Engineer: What is the target?

Analyst: A methyltransferase domain-containing protein from the TACK group of archaea; the sequence may be just one domain of it.

Engineer: And the site?

Analyst: Mostly loops, bordered by short stretches of helix and strand. The structures and binding effects discussed here all come from a predictive model, not from bench measurements.

Engineer: The target sequence is MEEFYLFLAPYVPSSIPVIEQMLKLAKLKPGEVLFDLGAGDGRAITMAAKVFGARAVGVELREDLAKKALSAIHENNLSNRITIVNDDIFNVNLKSADVVFLYLTTSANEKIRPKLERELKKGTRIVTHDYEIVQWKPIKVENFCENPKIGYPTHTLYLYIIN

The starting design, a 91-residue minibinder, is MPTPAELLEKFREYREKIRAAKEAGNEDDYEKYVKEERAFLKGLADIILDNPDSPEYRKLVAAEAEETKKHPVNPDKDEQYAAAFEAFLKQ

Modelled complex:
């Protein structure tokens, strides 16, 4: 059984099954570059490299989380494919991204939207968890429940592409 | 390990935080608390699946279904969750 403090979720990461579904939805390919803007403990960038054969950049403002992500990368021998940037997502250039992974709020997505429009190359896919980029039209919206036997919680996954 | 009563109390606390943020027009706090409630619900789902026949946990799910229907705070997600709670109880 899980500890009580896990139910409080002091930060709120995407679960592993949700991350996998998002990367599948984005059609992440070997050799492509994933940017995770708010990488947390690095679970999405680790999966991108380990399961999808991608390269990844994780941007995380919290030093304690960035250190956890870095440790996970070292333990998985992924240091040559993954970069951790302990900085504000606004300070990191996004030009090399093939896929952008977002699990932010709607208001945070709106704040970063001009940066995404300015810096991302044409054809870059953006996948978001639960929170859309309001001014953009998704090319696909997918509902996902990682535990269909019980039927909750449900997640809404949005896929966008830079034109 | 939290008791079913403690889990229900925590559920109601999230509901109140979400409701208060919505009434205050604080969109950032509203979305933050909805995100936190979703993580709580995932942990709860894991507990329920480990104990699917427990009368205590089934009573908890029933109370959560009723709370969600009587005091909705997020119409789209609440409708989905109430339906899922009720469907689980029928199994």
């Amino acid at each position: 059984m899980e500890e009580f403090y896990l139910f409080l979720a002091p930060y709120v990461p995407s679960s592993i099954p949700v991350i996998e579904q998002m990367l599948k939805l984005a059609k992440l390919k070997p050799g492509e570059v994933l940017f995770d803007l708010g990488a947390g403990d690095g679970r999405a960038i680790t999966m991108a490299a380990k399961v999808f054969g991608a390269r990844a950049v994780g941007v995380e403002l919290r030093e304690d989380l960035a250190k956890k992500a870095l440790s996970a990368i070292h333990e998985n021998n992924l240091s040559n494919r993954i970069t951790i940037v302990n900085d504000d997502i606004f300070n990191v250039n996004l030009k090399s991204a093939d896929v952008v992974f977002l699990y932010l709020t709607t208001s945070a997505n709106e704040k970063i939207r001009p940066k995404l429009e300015r810096e991302l190359k044409k054809g870059t896919r953006i996948v978001t968890h639960d929170y859309e980029i309001v001014q953009w039209k998704p090319i696909k919206v997918e509902n996902f429940c990682e535990n269909p036997k019980i039927g909750y919680p449900t997640h809404t996954l949005y896929l966008y592409i830079i034109n | 390990m939290p008791t079913p009563a403690e889990l229900l109390e925590k559920f109601r606390e999230y509901r109140e935080k979400i409701r208060a943020a919505k009434e205050a027009g604080n969109e950032d706090d509203y979305e933050k608390y909805v995100k936190e409630e979703r993580a709580f619900l995932k942990g709860l789902a894991d507990i329920i699946l480990d104990n699917p026949d427990s009368p205590e946990y089934r009573k908890l799910v029933a109370a959560e279904a009723e709370e969600t229907k009587k005091h909705p705070v997020n119409p789209d997600k609440d409708e989905q969750y109430a339906a899922a709670f009720e469907a689980f109880l029928k199994q």

Each edit is made on the parent, the best design so far. What does changing the binder's Lys35 to Tyr do?

Analyst: Lys35 is in helix 2, with no assignable contacts because the starting design has no reliable placement on the target. Predicted binding is reduced. The placement stays uncertain, so contacts offer no explanation, and Lys35 remains.

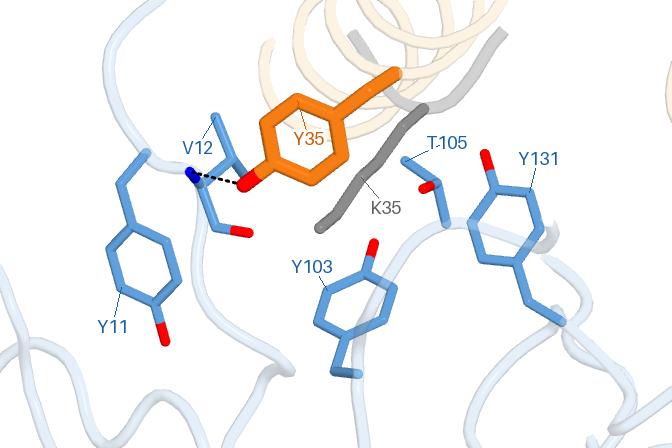
Lys35 to Tyr near target Val12, Tyr103 and Tyr131, with the old side chain gray, the new one orange and target residues blue. In every panel, a dashed line is a polar contact in that particular model; only those that persist from model to model count as bonds in the text.

Engineer: What about Glu36 to Asp?

Analyst: This neighbor in helix 2 also lacks dependable contacts. Shortening it is predicted to be damaging, and the edit is dropped. The binder still finds no settled position. Asp generally suits helices less well than Glu, which is one possible cause.

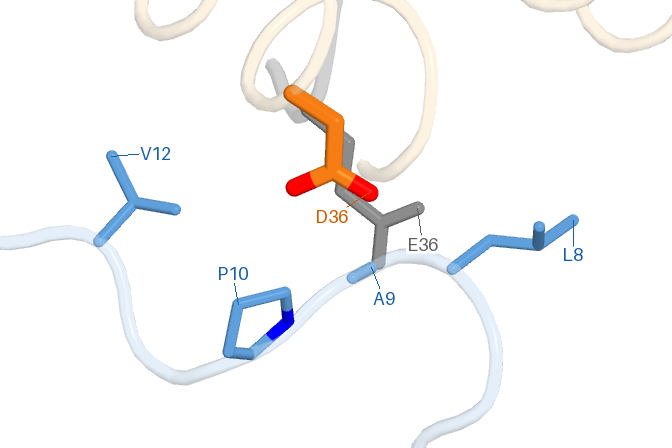
Glu36 to Asp beside target Pro10 and Val12.

Engineer: And Arg38 to Lys?

Analyst: Arg38, also in helix 2, has no partners that can be trusted. Predicted binding is improved, and this design becomes the parent. The binder now has a defined pose: Lys38 forms a salt bridge with target Asp130, lies against Pro153 and His155, and hydrogen bonds to the backbone of Thr154. Both residues are positive, so shape probably matters: the compact amine may fit where the broad guanidinium group cannot.

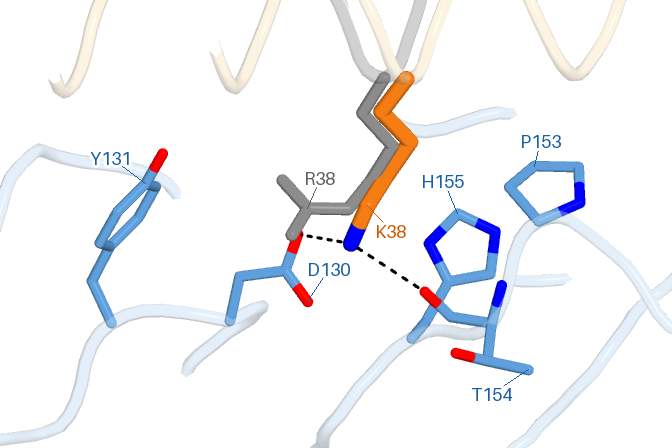
Arg38 to Lys among target Asp130, Pro153, Thr154 and His155.

Engineer: How does Lys35 to Met fare?

Analyst: In this parent, Lys35 rests against target Val12 and Tyr103. Predicted binding is greatly improved, so Met35 is carried forward. It keeps those partners and adds Leu104, Thr105 and Tyr131, while binder Asp28 and Lys32 both engage Thr105. This largely nonpolar patch likely prefers a flexible, uncharged chain. Tyr may be too bulky, though its parent had no settled pose, so the comparison is loose.

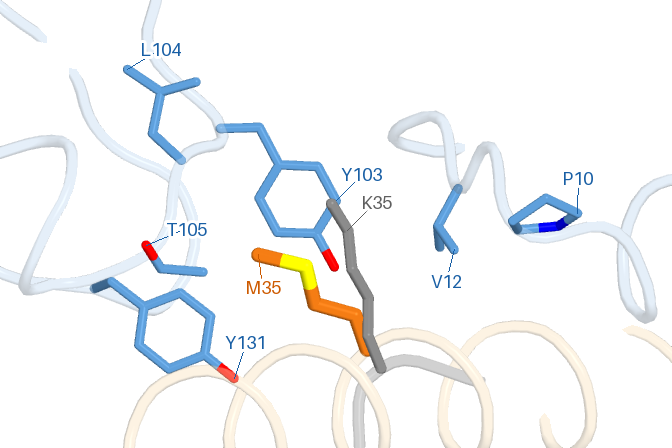
Lys35 to Met with target Val12, Tyr103, Leu104, Thr105 and Tyr131.

Engineer: What happens with Ala45 to Met?

Analyst: Ala45, further along helix 2, sits against target Ile150 and Tyr152. The model finds binding reduced, and Ala stays. Met45 touches only Ile150. Binder Asp28 and the Lys38 backbone gain contacts, but Met35 loses Leu104 and Thr105, and the Lys38 side chain loses Pro153. The larger residue may nudge the whole helix out of its seat.

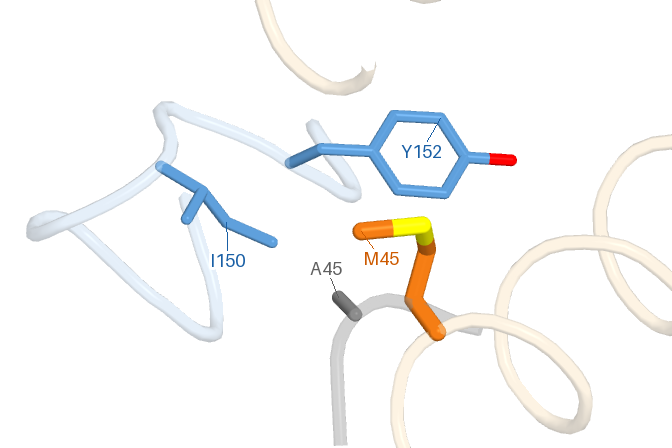
Ala45 to Met next to target Ile150 and Tyr152.

Engineer: How about Tyr81 to Ile together with Phe88 to Ala?

Analyst: Both are in helix 4, where Tyr81 contacts target Tyr152 and Pro153, and Phe88 contacts Ile150. The pair is predicted to be advantageous and joins the parent. Ile81 keeps Tyr152, Ala88 only grazes Ile150, and the binder shifts. Lys38 gains a hydrogen bond to His155, Asp28 settles against Thr105 and Ala87 meets Ile150, while binder Leu41 leaves Pro153 and Ala45 loses both its partners. Less bulk may allow a better seating, but neither edit can be credited alone.

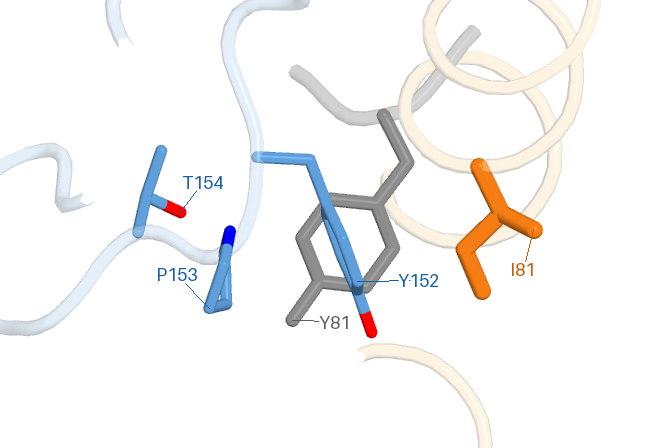
Tyr81 to Ile near target Tyr152, Pro153 and Thr154.

Engineer: What of Val61 to Ala?

Analyst: Val61, in helix 3, makes no lasting contact with the target. Predicted binding is improved, and Ala61 is kept. It has no steady partner either, so contacts do not explain the gain. Ala's preference for helices might help the binder's own fold.

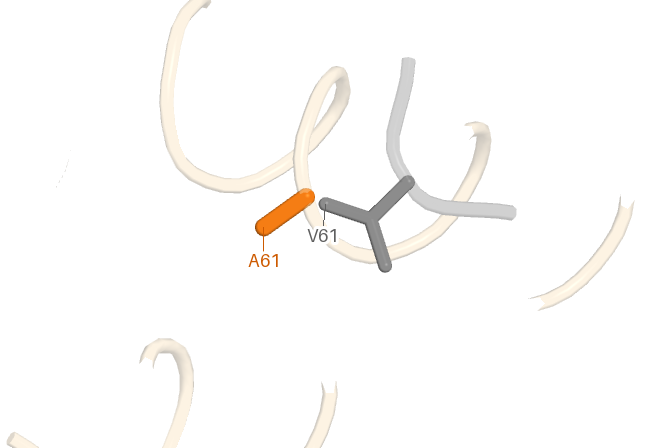
Val61 to Ala, with no target residue close enough to draw.

Engineer: And Glu31 to Tyr?

Analyst: Glu31, in helix 2, lies against target Thr105 and Tyr131. It hydrogen bonds to both the side chain and backbone of Thr106, and its own backbone bonds to Tyr131. The edit is predicted to be severely damaging and is discarded. Tyr31 still touches Thr105 and Tyr131, but the hydrogen bonds vanish, and binder Asp28 and Lys32 let go of Thr105. A ring apparently cannot replace a carboxylate that anchors this end of the helix.

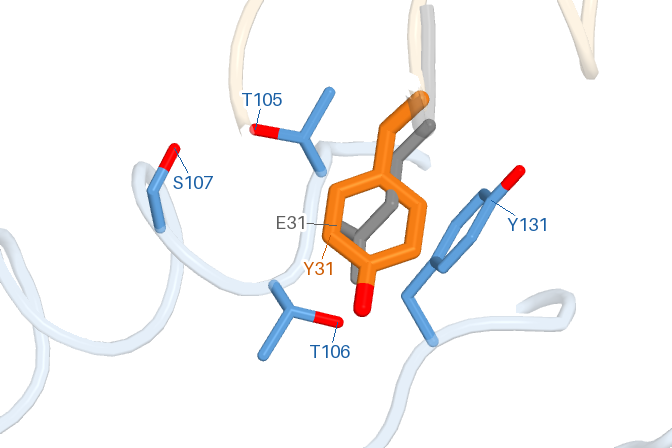
Glu31 to Tyr with target Thr105, Thr106, Ser107 and Tyr131.

Engineer: What do Pro2 to Val and Ala87 to Lys do together?

Analyst: Pro2, in the binder's opening loop, touches target Phe4, and Ala87 in helix 4 touches Ile150. Predicted binding is essentially unchanged, so the parent stands. Val2 has no steady partner, while Lys87 still meets Ile150. Both may be peripheral positions, though opposing effects could also cancel.

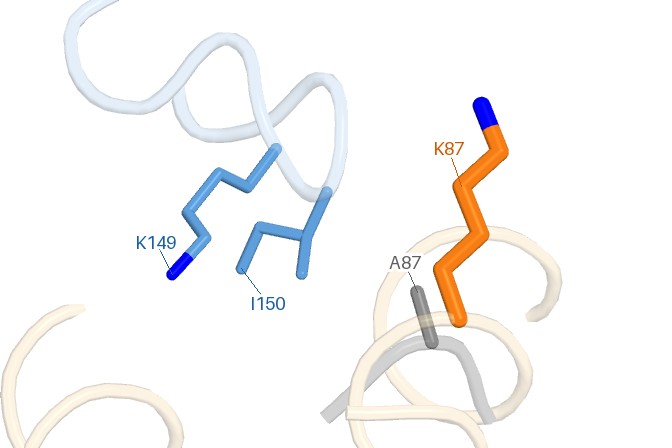
Ala87 to Lys beside target Lys149 and Ile150.

Engineer: And Gln80 to Glu?

Analyst: Gln80, in helix 4, hydrogen bonds to target Thr154. The swap is predicted to be tolerated, without displacing the parent. Glu80 keeps that bond, adds one to the Thr154 backbone, and lies against Tyr152 and Thr154. The cost of drawing a charge out of water may offset the extra contacts.

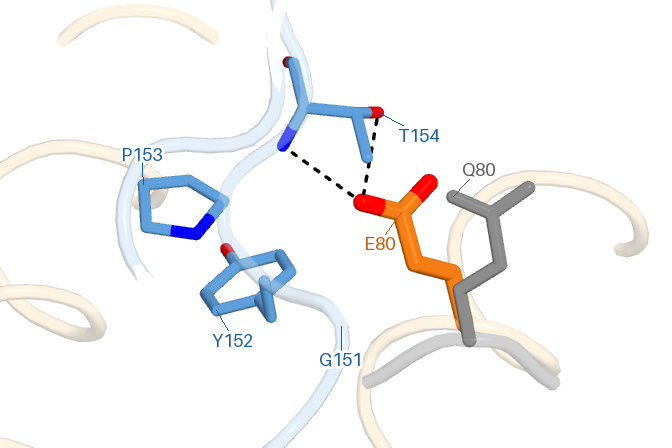
Gln80 to Glu near target Tyr152 and Thr154.

Engineer: What about Lys32 to Ile?

Analyst: Lys32, in helix 2, leans on target Thr105. Binding comes out about unchanged in the prediction, and Lys is retained. Ile32 leans on the same residue, although binder Asp28 loses its hydrogen bond to Ser107. The contact seems to need only a hydrocarbon surface, which either side chain supplies.

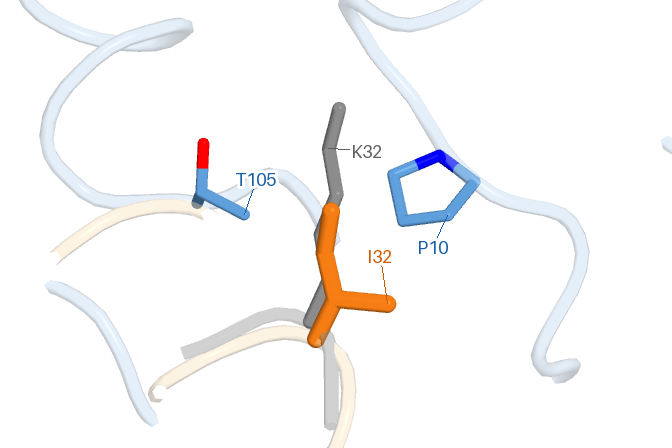
Lys32 to Ile with target Pro10 and Thr105.

Engineer: How does Asp28 to Glu do?

Analyst: Asp28, near the start of helix 2, hydrogen bonds to target Thr105 and Ser107 and sits against Thr105. The longer acid is predicted to be tolerated, with no clear gain, so Asp remains. Glu28 preserves these interactions, though binder Lys32 slips off Thr105. Either carboxylate appears able to reach these polar partners.

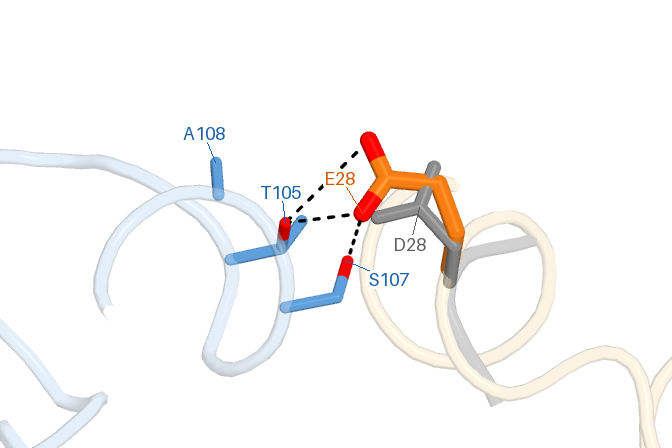
Asp28 to Glu beside target Thr105 and Ser107.

Engineer: And Thr68 to Gln?

Analyst: Thr68 is in helix 3, with no persistent target contact. Predicted binding is reduced, and the edit is left behind. Gln68 has no such contact either, so any cause is probably indirect, perhaps in the packing between the binder's helices.

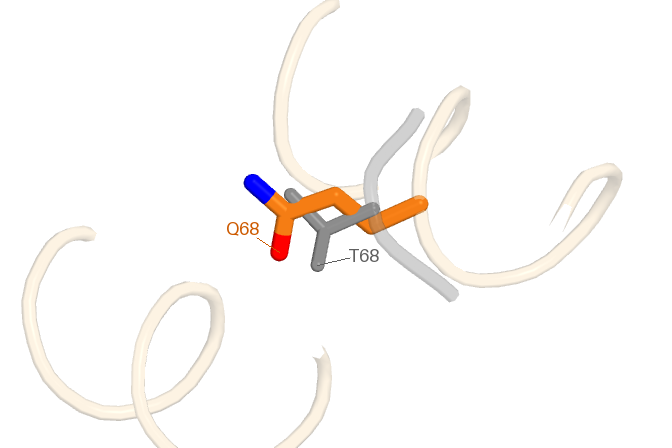
Thr68 to Gln, with no target residue near enough to show.

Engineer: What happens with Glu66 to Asp?

Analyst: Glu66, also in helix 3, has no regular partner on the target. The edit leaves predicted binding roughly unchanged and is not adopted. Asp66 likewise has no partner and keeps the charge, which may be why little changes.

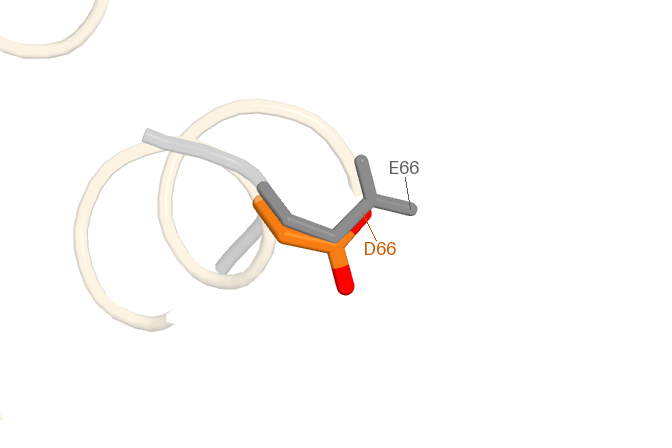
Glu66 to Asp, with no target residue within drawing range.

Engineer: And Glu31 to Asn?

Analyst: Glu31 has its hydrogen bonds to target Thr106 and its contacts with Thr105 and Tyr131. Asn is predicted to be damaging, so Glu stays. Asn31 keeps the packing and the bond from its backbone to Tyr131, but loses Thr106, and binder Asp28 and Lys32 again release Thr105. Asn and Tyr both forfeit Thr106, suggesting that Glu's reach and carboxylate matter; Tyr's bulk and the additional lost bond may explain its larger penalty.

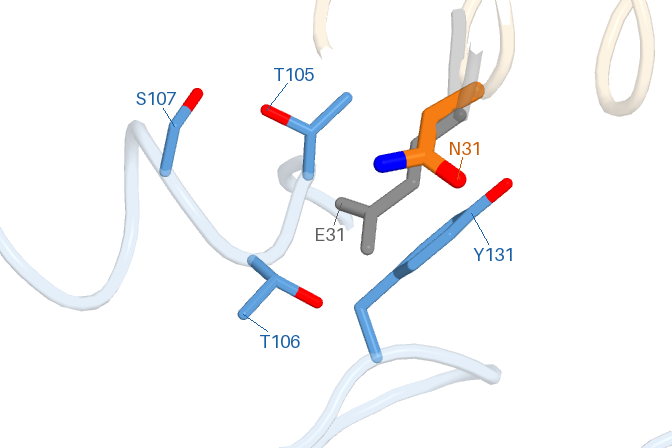
Glu31 to Asn with target Thr105, Thr106, Ser107 and Tyr131.

Engineer: Which design is best overall?

Analyst: The one combining Arg38 to Lys, Lys35 to Met, Tyr81 to Ile, Phe88 to Ala and Val61 to Ala. Its predicted binding is greatly improved over the start, and its modelled interface is confident. Its sequence is MPTPAELLEKFREYREKIRAAKEAGNEDDYEKYVMEEKAFLKGLADIILDNPDSPEYRKLAAAEAEETKKHPVNPDKDEQIAAAFEAALKQ

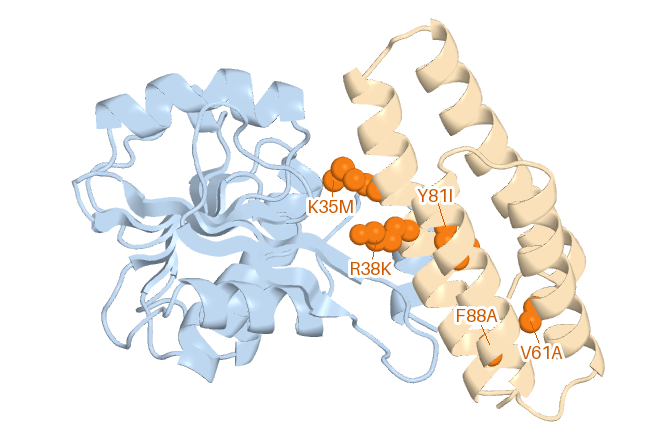
The whole final complex, target pale blue and binder pale orange, with side chains that differ from the start as orange spheres.

Engineer: So what does this target want from a binder?

Analyst: The predictions favor an interface carried by helix 2. That means Lys at 38 to pair with target Asp130 and bond to Thr154 and His155; a flexible nonpolar Met at 35, which ends up against Tyr103 and Tyr131; and Glu at 31 to hold Thr106. Either acid serves at 28, and either Lys or Ile at 32.

Helix 4 supports this with Gln or Glu at 80 for target Thr154, and modest nonpolar residues, Ile81, Ala84 and Ala87, along Ile150 and Tyr152. Away from the interface, the predictions prefer Ala at 61 and Thr at 68. They argue against Tyr or Asn at 31 and, at least in the parents where they appear, against Arg at 38, Tyr or Lys at 35, Asp at 36 and Met at 45.